An arginine on a helix of the target, a CarD family transcriptional regulator, offered both a positive charge and a long aliphatic stem to a nanobody binder. All structures and outcomes here were computed, and none was tested experimentally.

Target sequence: MFQEGDKIIYPMYGAGIIEKVEEKESLEGLGKYYIIRIPNGNLRISLKADKSRLMGLRKIGGRKEIAETLCKVAGTTASHSENWNQRYKDNLEKMKTGQLFEVVEVVKSLYDREKTKGLSSNEKKLLSTGKRIVLSEIIYSYDIDLEKAEDLLANLVLNC

Starting nanobody, numbered sequentially rather than by an antibody scheme: QVQLQESGGGLVQAGGSLRLSCAASGRTFRYLSMGWFRQAPGKEREFVAAINGLDGSTKYVDSVKGRFTISRDNSKNTVYLEMNSLKPEDTAVYYCGALWVTRGGLDDPKEYDYWGQGTQVTVSS

Modelled complex:
């Protein structure tokens, strides 16, 4: 259950704020809705509250929780399908979970591949999206600017 | 996992000096703000000094300004507290704390993510 002012992660879009909680009449009867502001892209989304867990909506992690997750990803060795289509599908499914570990794993994997073999156009977009999502959570949780968040992500995970 | 270990405590005469050290494990030290707190028997843990990991700025409780100096050495993963002109009221267990870098909260023990076990400083009159 979320409240006004809660900072959250919306899967595939990144960090946002519960701007308002409203009661609305709909075809399914009276329902509770979250009005969510996502600064990336200046988005405003209406989401029925009883659907929020199904969509993978979650509160942002604390600073310690995020750091521990980043360090854990840095310590893992990802196995990759040699098939481009399967690799892309696997990464996309991880991104859709909205879970920090899964998203960072995709980001690390694609970052490493870019340095050696290069990325397809779709993979470049996925890397950019994943980085934006992770950075947005770091910025909100740590209360730091983008430059500092990029440095933290780079040094805790990517340059390992 | 960040682990903190204090050292350098002991018994000293009033007016004397001590240097406390706090070694941090791991490769993440540069992204930690570091603080020193102290706790006398029957009292709450009191902020002493902190150094911000973002910009190196420092903060001190008024009672130690001019006498104590906090510093850090990123190459040794270590923060220091130089304590000069020690007074009996400085007697306490000194704790090293760390928090992941943020813009505020350096003087609030509730904001700290990791703590050491403490080192006793005793200042005799």

That arginine, Arg63, lay with target Lys64 and the Tyr142–Ile144 stretch against the binder's CDR3. CDR1 met the target helix bearing Asp151, Leu152, Asn155 and Leu156, while CDR2 reached target Ile144 and Lys148. Each round modified the parent sequence, the best design up to that point, and was compared with it.

Round 1 changed Gly53 to Ala in CDR2, and the variant ranked higher, becoming the parent sequence. Neither residue steadily touched the target. Nearby, binder Val101 gained packing on target Tyr142, while binder Leu54 lost target Ile144. Alanine may have helped indirectly by restricting the loop's flexibility.

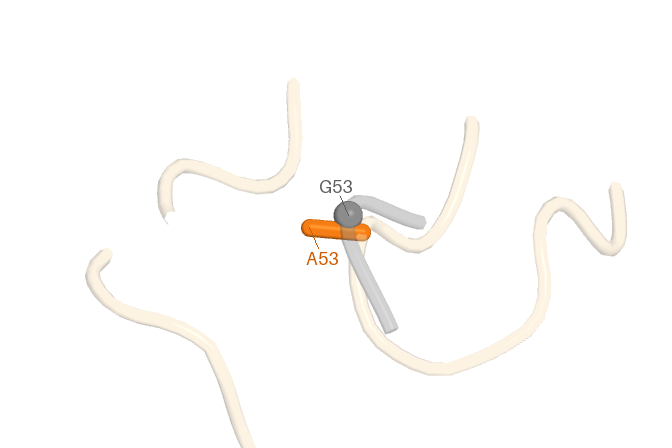
Gly53 to Ala, with the old side chain gray and the new one orange; target residues, blue in these close-ups, are too distant to appear. These views use one predicted model apiece and draw its polar contacts as dashes; a bond that most other predictions lack is treated as absent in the text.

Round 2 combined Arg27 to Val in CDR1 with Trp100 to Ile in CDR3, and came out far behind in the prediction. Arg27 had hydrogen-bonded to the backbone of target Asn155 and Leu156. Trp100 had packed against target Arg63, Lys64, Ala67 and Tyr142, its backbone hydrogen-bonding to Arg63. The variant could not be placed reliably. Isoleucine probably covered too little of that surface, though neither substitution was isolated.

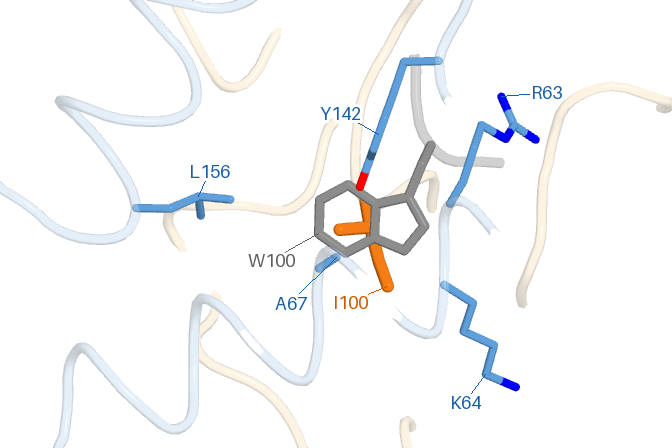
Trp100 to Ile beside target Arg63, Lys64, Ala67, Tyr142 and Leu156.

In round 3, Trp100 to Tyr and Tyr114 to Gln, both in CDR3, had a strongly negative predicted effect. Tyr100 still lay against target Arg63, Lys64 and Ala67, but lost Tyr142 and the backbone hydrogen bond. Gln114 gave up the tyrosine's packing on target Lys64. The binder shifted, moving CDR1 from target Asn155 and Leu156 toward Ala67, Glu68 and Cys71, which suggested that the aromatic pair had helped set its orientation.

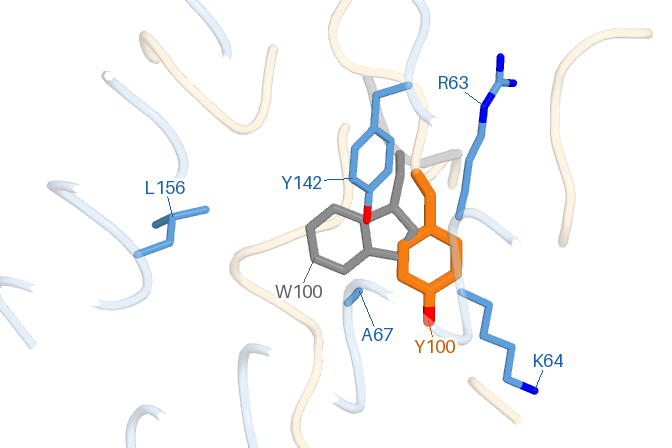
Trp100 to Tyr with target Arg63, Lys64, Ala67, Tyr142 and Leu156.

Round 4, Tyr31 to Gln in CDR1, ranked far lower. The tyrosine had hydrogen-bonded to target Asp151 and Asn155 while packing against them, Leu152 and Leu156. With glutamine, no dependable pose emerged, so a polar group without the ring was apparently insufficient.

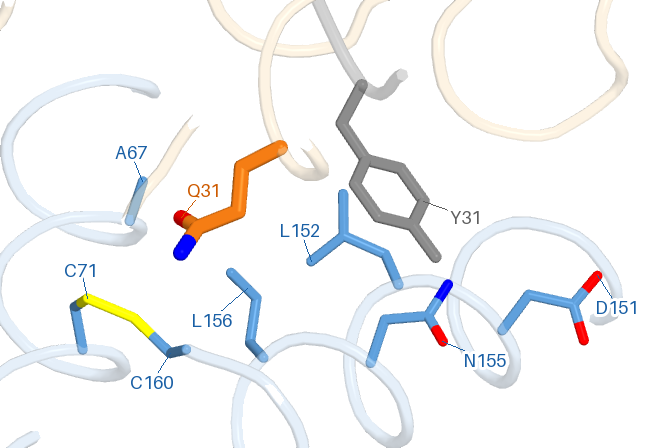
Tyr31 to Gln among target residues including Asp151, Leu152, Asn155 and Leu156.

The predicted effect of Arg103 to Gly in round 5 was strongly negative. This CDR3 arginine had packed on target Asp143, formed a salt bridge with it and hydrogen-bonded to its backbone. Glycine only grazed target Tyr142 and Asp143, and may also have loosened the loop.

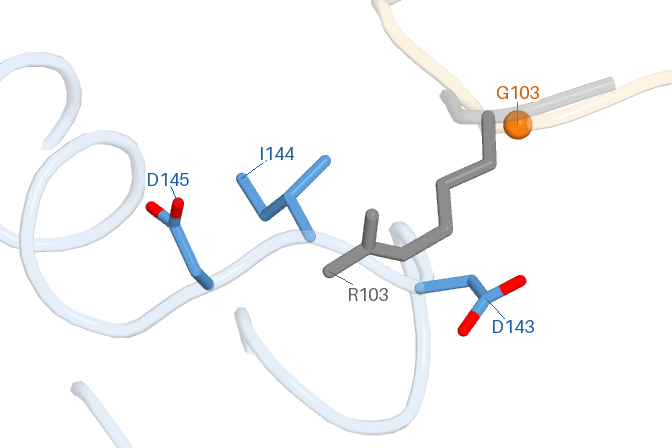
Arg103 to Gly near target Asp143, Ile144 and Asp145.

Round 6 paired Trp100 to Tyr with Glu111 to Tyr in CDR3, and fell far behind in the prediction. Glu111 had held target Arg63 through a salt bridge and a backbone hydrogen bond. The variant's placement was uncertain, plausibly because Arg63 lost its charge partner and the broad tryptophan ring together.

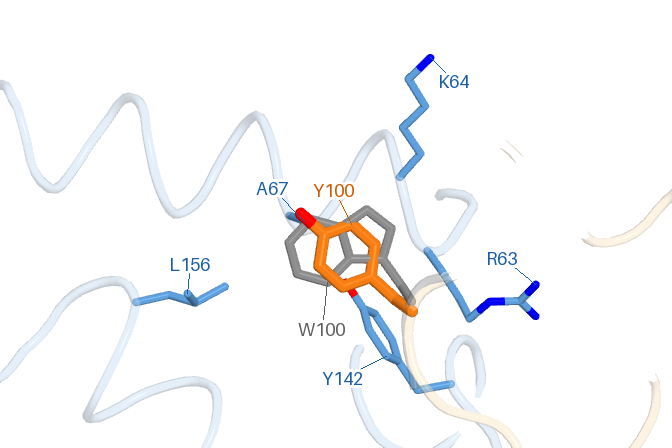
Trp100 to Tyr, laid onto the earlier design's pose, with target Arg63, Lys64, Ala67, Tyr142 and Leu156.

Leu99 to Gln, in round 7, ranked much lower and yielded no reliable pose. This CDR3 leucine had only brushed target Arg63, so contacts did not explain the loss. It may have supported the loop's shape.

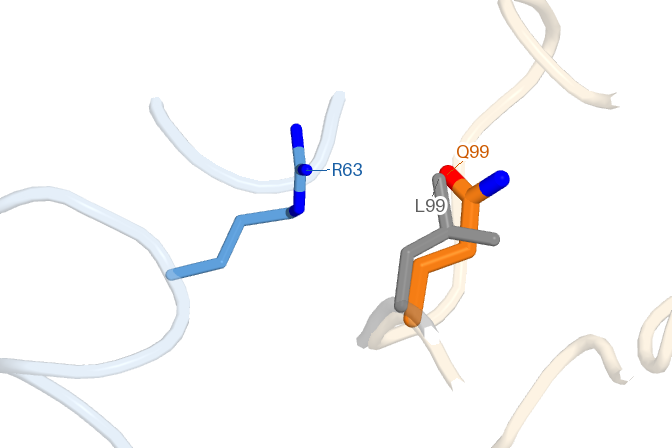
Leu99 to Gln near target Arg63.

Round 8 changed Arg27 to Pro and came out about level, leaving the parent sequence in place. The hydrogen bonds to the backbone of target Asn155 and Leu156 gave way to a faint contact with target Cys160. Those bonds thus seemed dispensable, hinting that Trp100 to Ile was the costlier half of round 2.

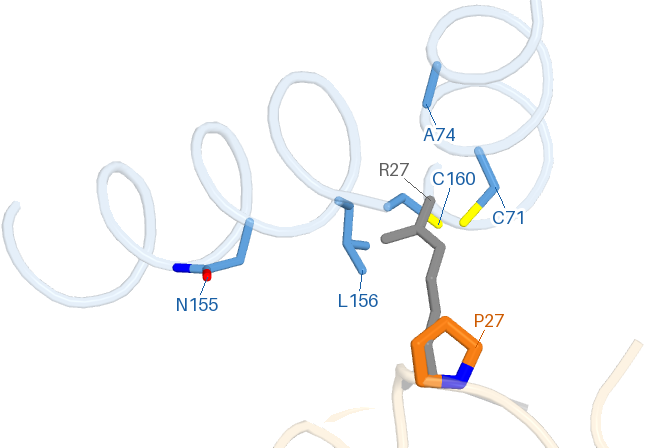
Arg27 to Pro with target Cys71, Ala74, Asn155, Leu156 and Cys160.

In round 9, Leu54 to Phe in CDR2 and Asp113 to Ala in CDR3 together ranked far lower. Leu54 had packed on target Lys148 and Asp113 on target Lys64, whereas the variant had no well-defined position. Crowding by the ring or loss of an acid beside a lysine could have been responsible.

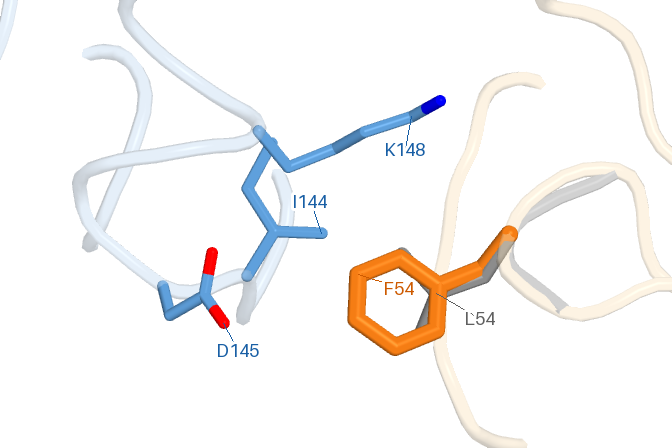
Leu54 to Phe, laid onto the earlier design's pose, with target Ile144, Asp145 and Lys148.

Round 10 introduced Val101 to Met and Gly104 to Ser in CDR3, and came out ahead in the prediction. Valine had rested on target Tyr142, whereas the longer, flexible methionine reached Ile144, Leu152 and Lys148, whose aliphatic stem suits a nonpolar partner. Position 104 made no steady contact before or after. Binder Arg30 gained a hydrogen bond to target Asn155 and binder Leu54 regained target Ile144, while binder Thr28 lost target Leu156. Better hydrophobic packing was a plausible cause, but the substitutions were not separated. Both joined Ala53 in the parent sequence.

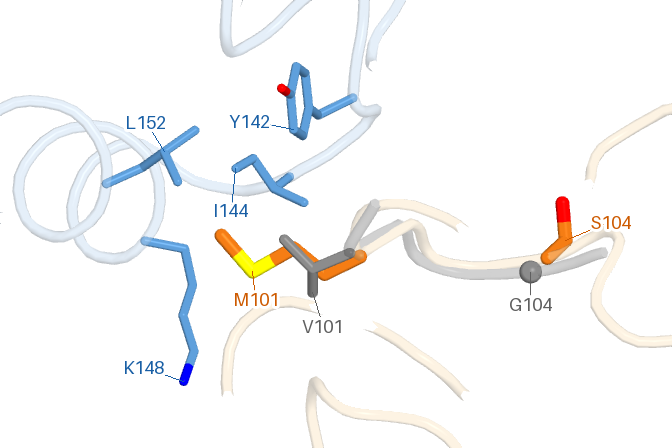
Val101 to Met and Gly104 to Ser, with target Tyr142, Ile144, Lys148 and Leu152.

Arg30 to Thr in CDR1 and Tyr114 to His had a strongly negative predicted effect in round 11. The short, neutral threonine lost the salt bridge to target Asp151 and the hydrogen bond to Asn155, and binder Arg27 lost its hydrogen bonds too. His114 still packed on target Lys64. The visible damage lay in CDR1, although histidine may have contributed.

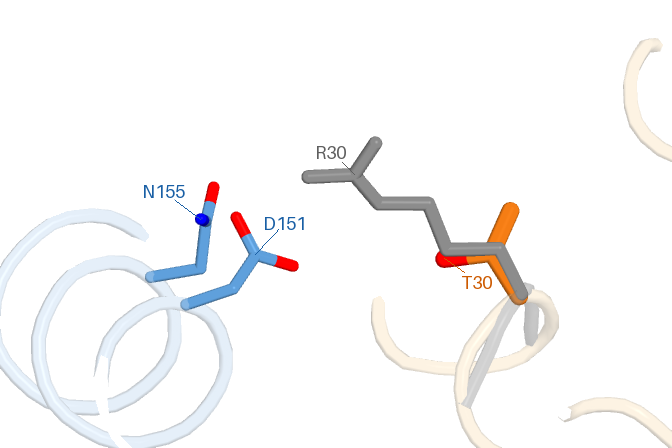
Arg30 to Thr near target Asp151 and Asn155.

Round 12, Thr102 to Asp in CDR3, came out far behind in the prediction, without a trustworthy pose. Threonine had packed on target Arg63 and hydrogen-bonded to the backbone of target Tyr142. A carboxylate probably suited neither a backbone carbonyl nor the neighboring target Asp143, despite the nearby arginine.

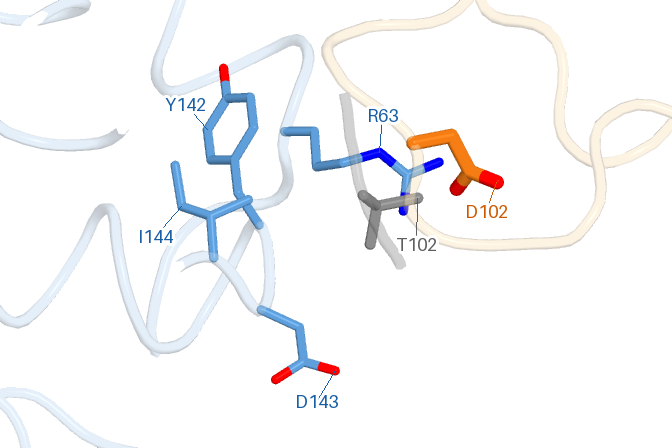
Thr102 to Asp among target Arg63, Tyr142, Asp143 and Ile144.

With Tyr114 to Leu in round 13, the design ranked far lower. Like glutamine earlier, leucine failed to maintain contact with target Lys64. Only tyrosine and histidine had done so, suggesting that a flat ring best matched the lysine's side chain.

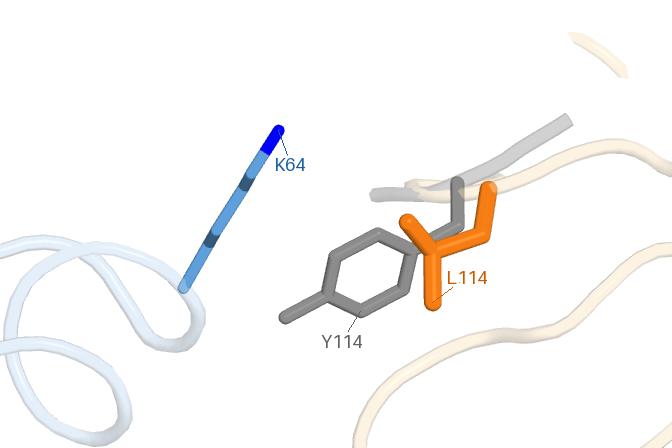
Tyr114 to Leu beside target Lys64.

The predicted effect of Thr102 to Ser in round 14 was negative, though less so than with aspartate. Serine still packed on target Arg63 but lost the hydrogen bond to Tyr142. Binder Glu111 released target Arg63, and binder Met101 traded target Lys148 for Tyr142. Threonine's methyl group may have oriented its hydroxyl and steadied the loop.

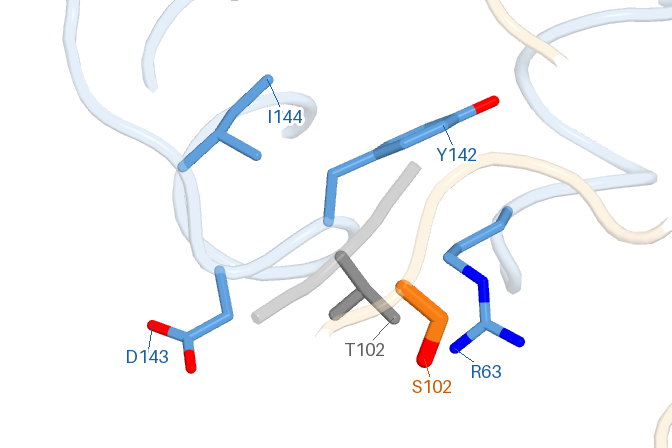
Thr102 to Ser among target Arg63, Tyr142, Asp143 and Ile144.

Round 15 combined Arg103 to Glu with Glu111 to Asp and ranked much lower. Glu103 packed on target Asp143, as the arginine did in this parent sequence, but brought like charges together. The shorter Asp111 scarcely reached target Arg63, losing the salt bridge and backbone hydrogen bond. Binder Arg30 also lost target Asn155, while binder Thr28 regained target Leu156. Either substitution could have been costly.

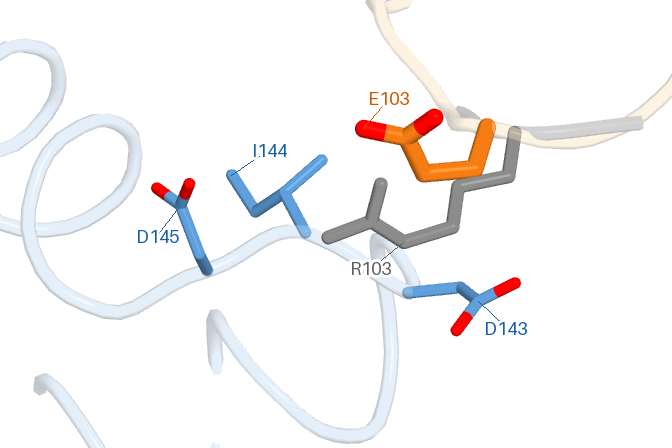
Arg103 to Glu near target Asp143, Ile144 and Asp145.

Met101 to Pro, in round 16, fell far behind in the prediction and could not be positioned with confidence. Proline presumably lacked methionine's reach to target Ile144, Lys148 and Leu152, and may have distorted the backbone between binder Trp100 and Thr102.

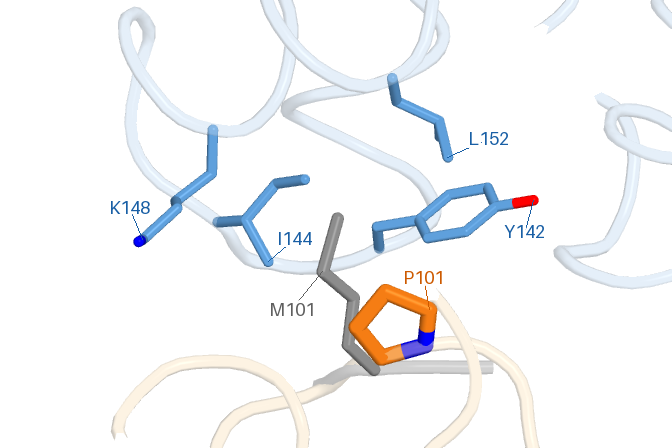
Met101 to Pro with target Tyr142, Ile144, Lys148 and Leu152.

In round 17, Arg30 to Tyr and Leu54 to Asn had a strongly negative predicted effect. Tyr30 only skimmed target Lys148 and Asp151, forfeiting the salt bridge and the hydrogen bond to Asn155. The polar Asn54 kept target Lys148 but lost hydrophobic Ile144. Their separate contributions remained unknown.

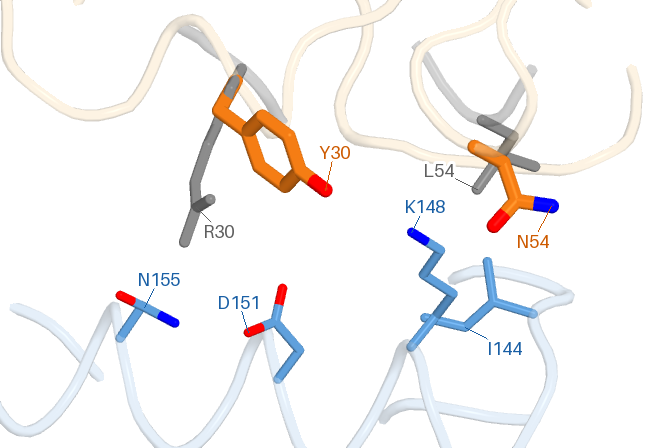
Leu54 to Asn and Arg30 to Tyr, with target Ile144, Lys148, Asp151 and Asn155.

The best design was that of round 10, carrying Gly53 to Ala, Val101 to Met and Gly104 to Ser. It ranked higher than the starting nanobody, and its interface was confidently predicted.

Final sequence: QVQLQESGGGLVQAGGSLRLSCAASGRTFRYLSMGWFRQAPGKEREFVAAINALDGSTKYVDSVKGRFTISRDNSKNTVYLEMNSLKPEDTAVYYCGALWMTRSGLDDPKEYDYWGQGTQVTVSS

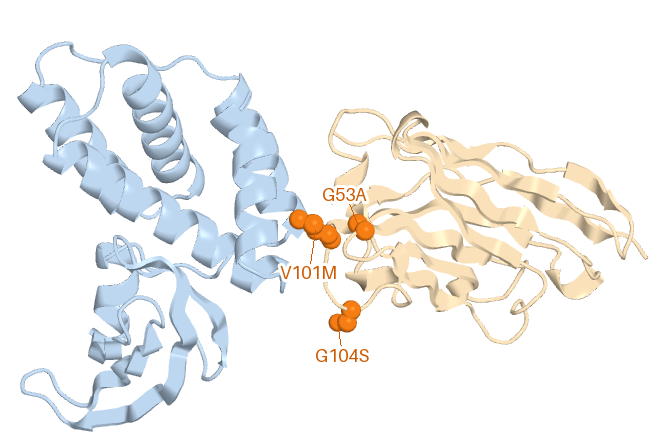
The final complex, with the target pale blue, the binder pale orange and side chains that differ from the start as orange spheres.

Overall, the predictions favored a binder that surrounded target Arg63 and Lys64 with a broad aromatic at position 100, threonine at 102, a long acid at 111 and a ring at 114. Target Ile144, Lys148 and Leu152 suited nonpolar partners, supplied by binder Met101 and Leu54. Binder Arg103 suited target Asp143, while binder Arg30 and Tyr31 matched target Asp151 and Asn155. The support was firmest for binder Tyr31, Thr102, Arg103 and Tyr114, each tested alone, and Ala53 and Leu99 mattered despite little or no contact. Position 27 tolerated proline. The predictions disfavored shrinking or removing the aromatic rings, removing or shortening the charged partners, placing acids near target Asp143, and putting proline at binder position 101.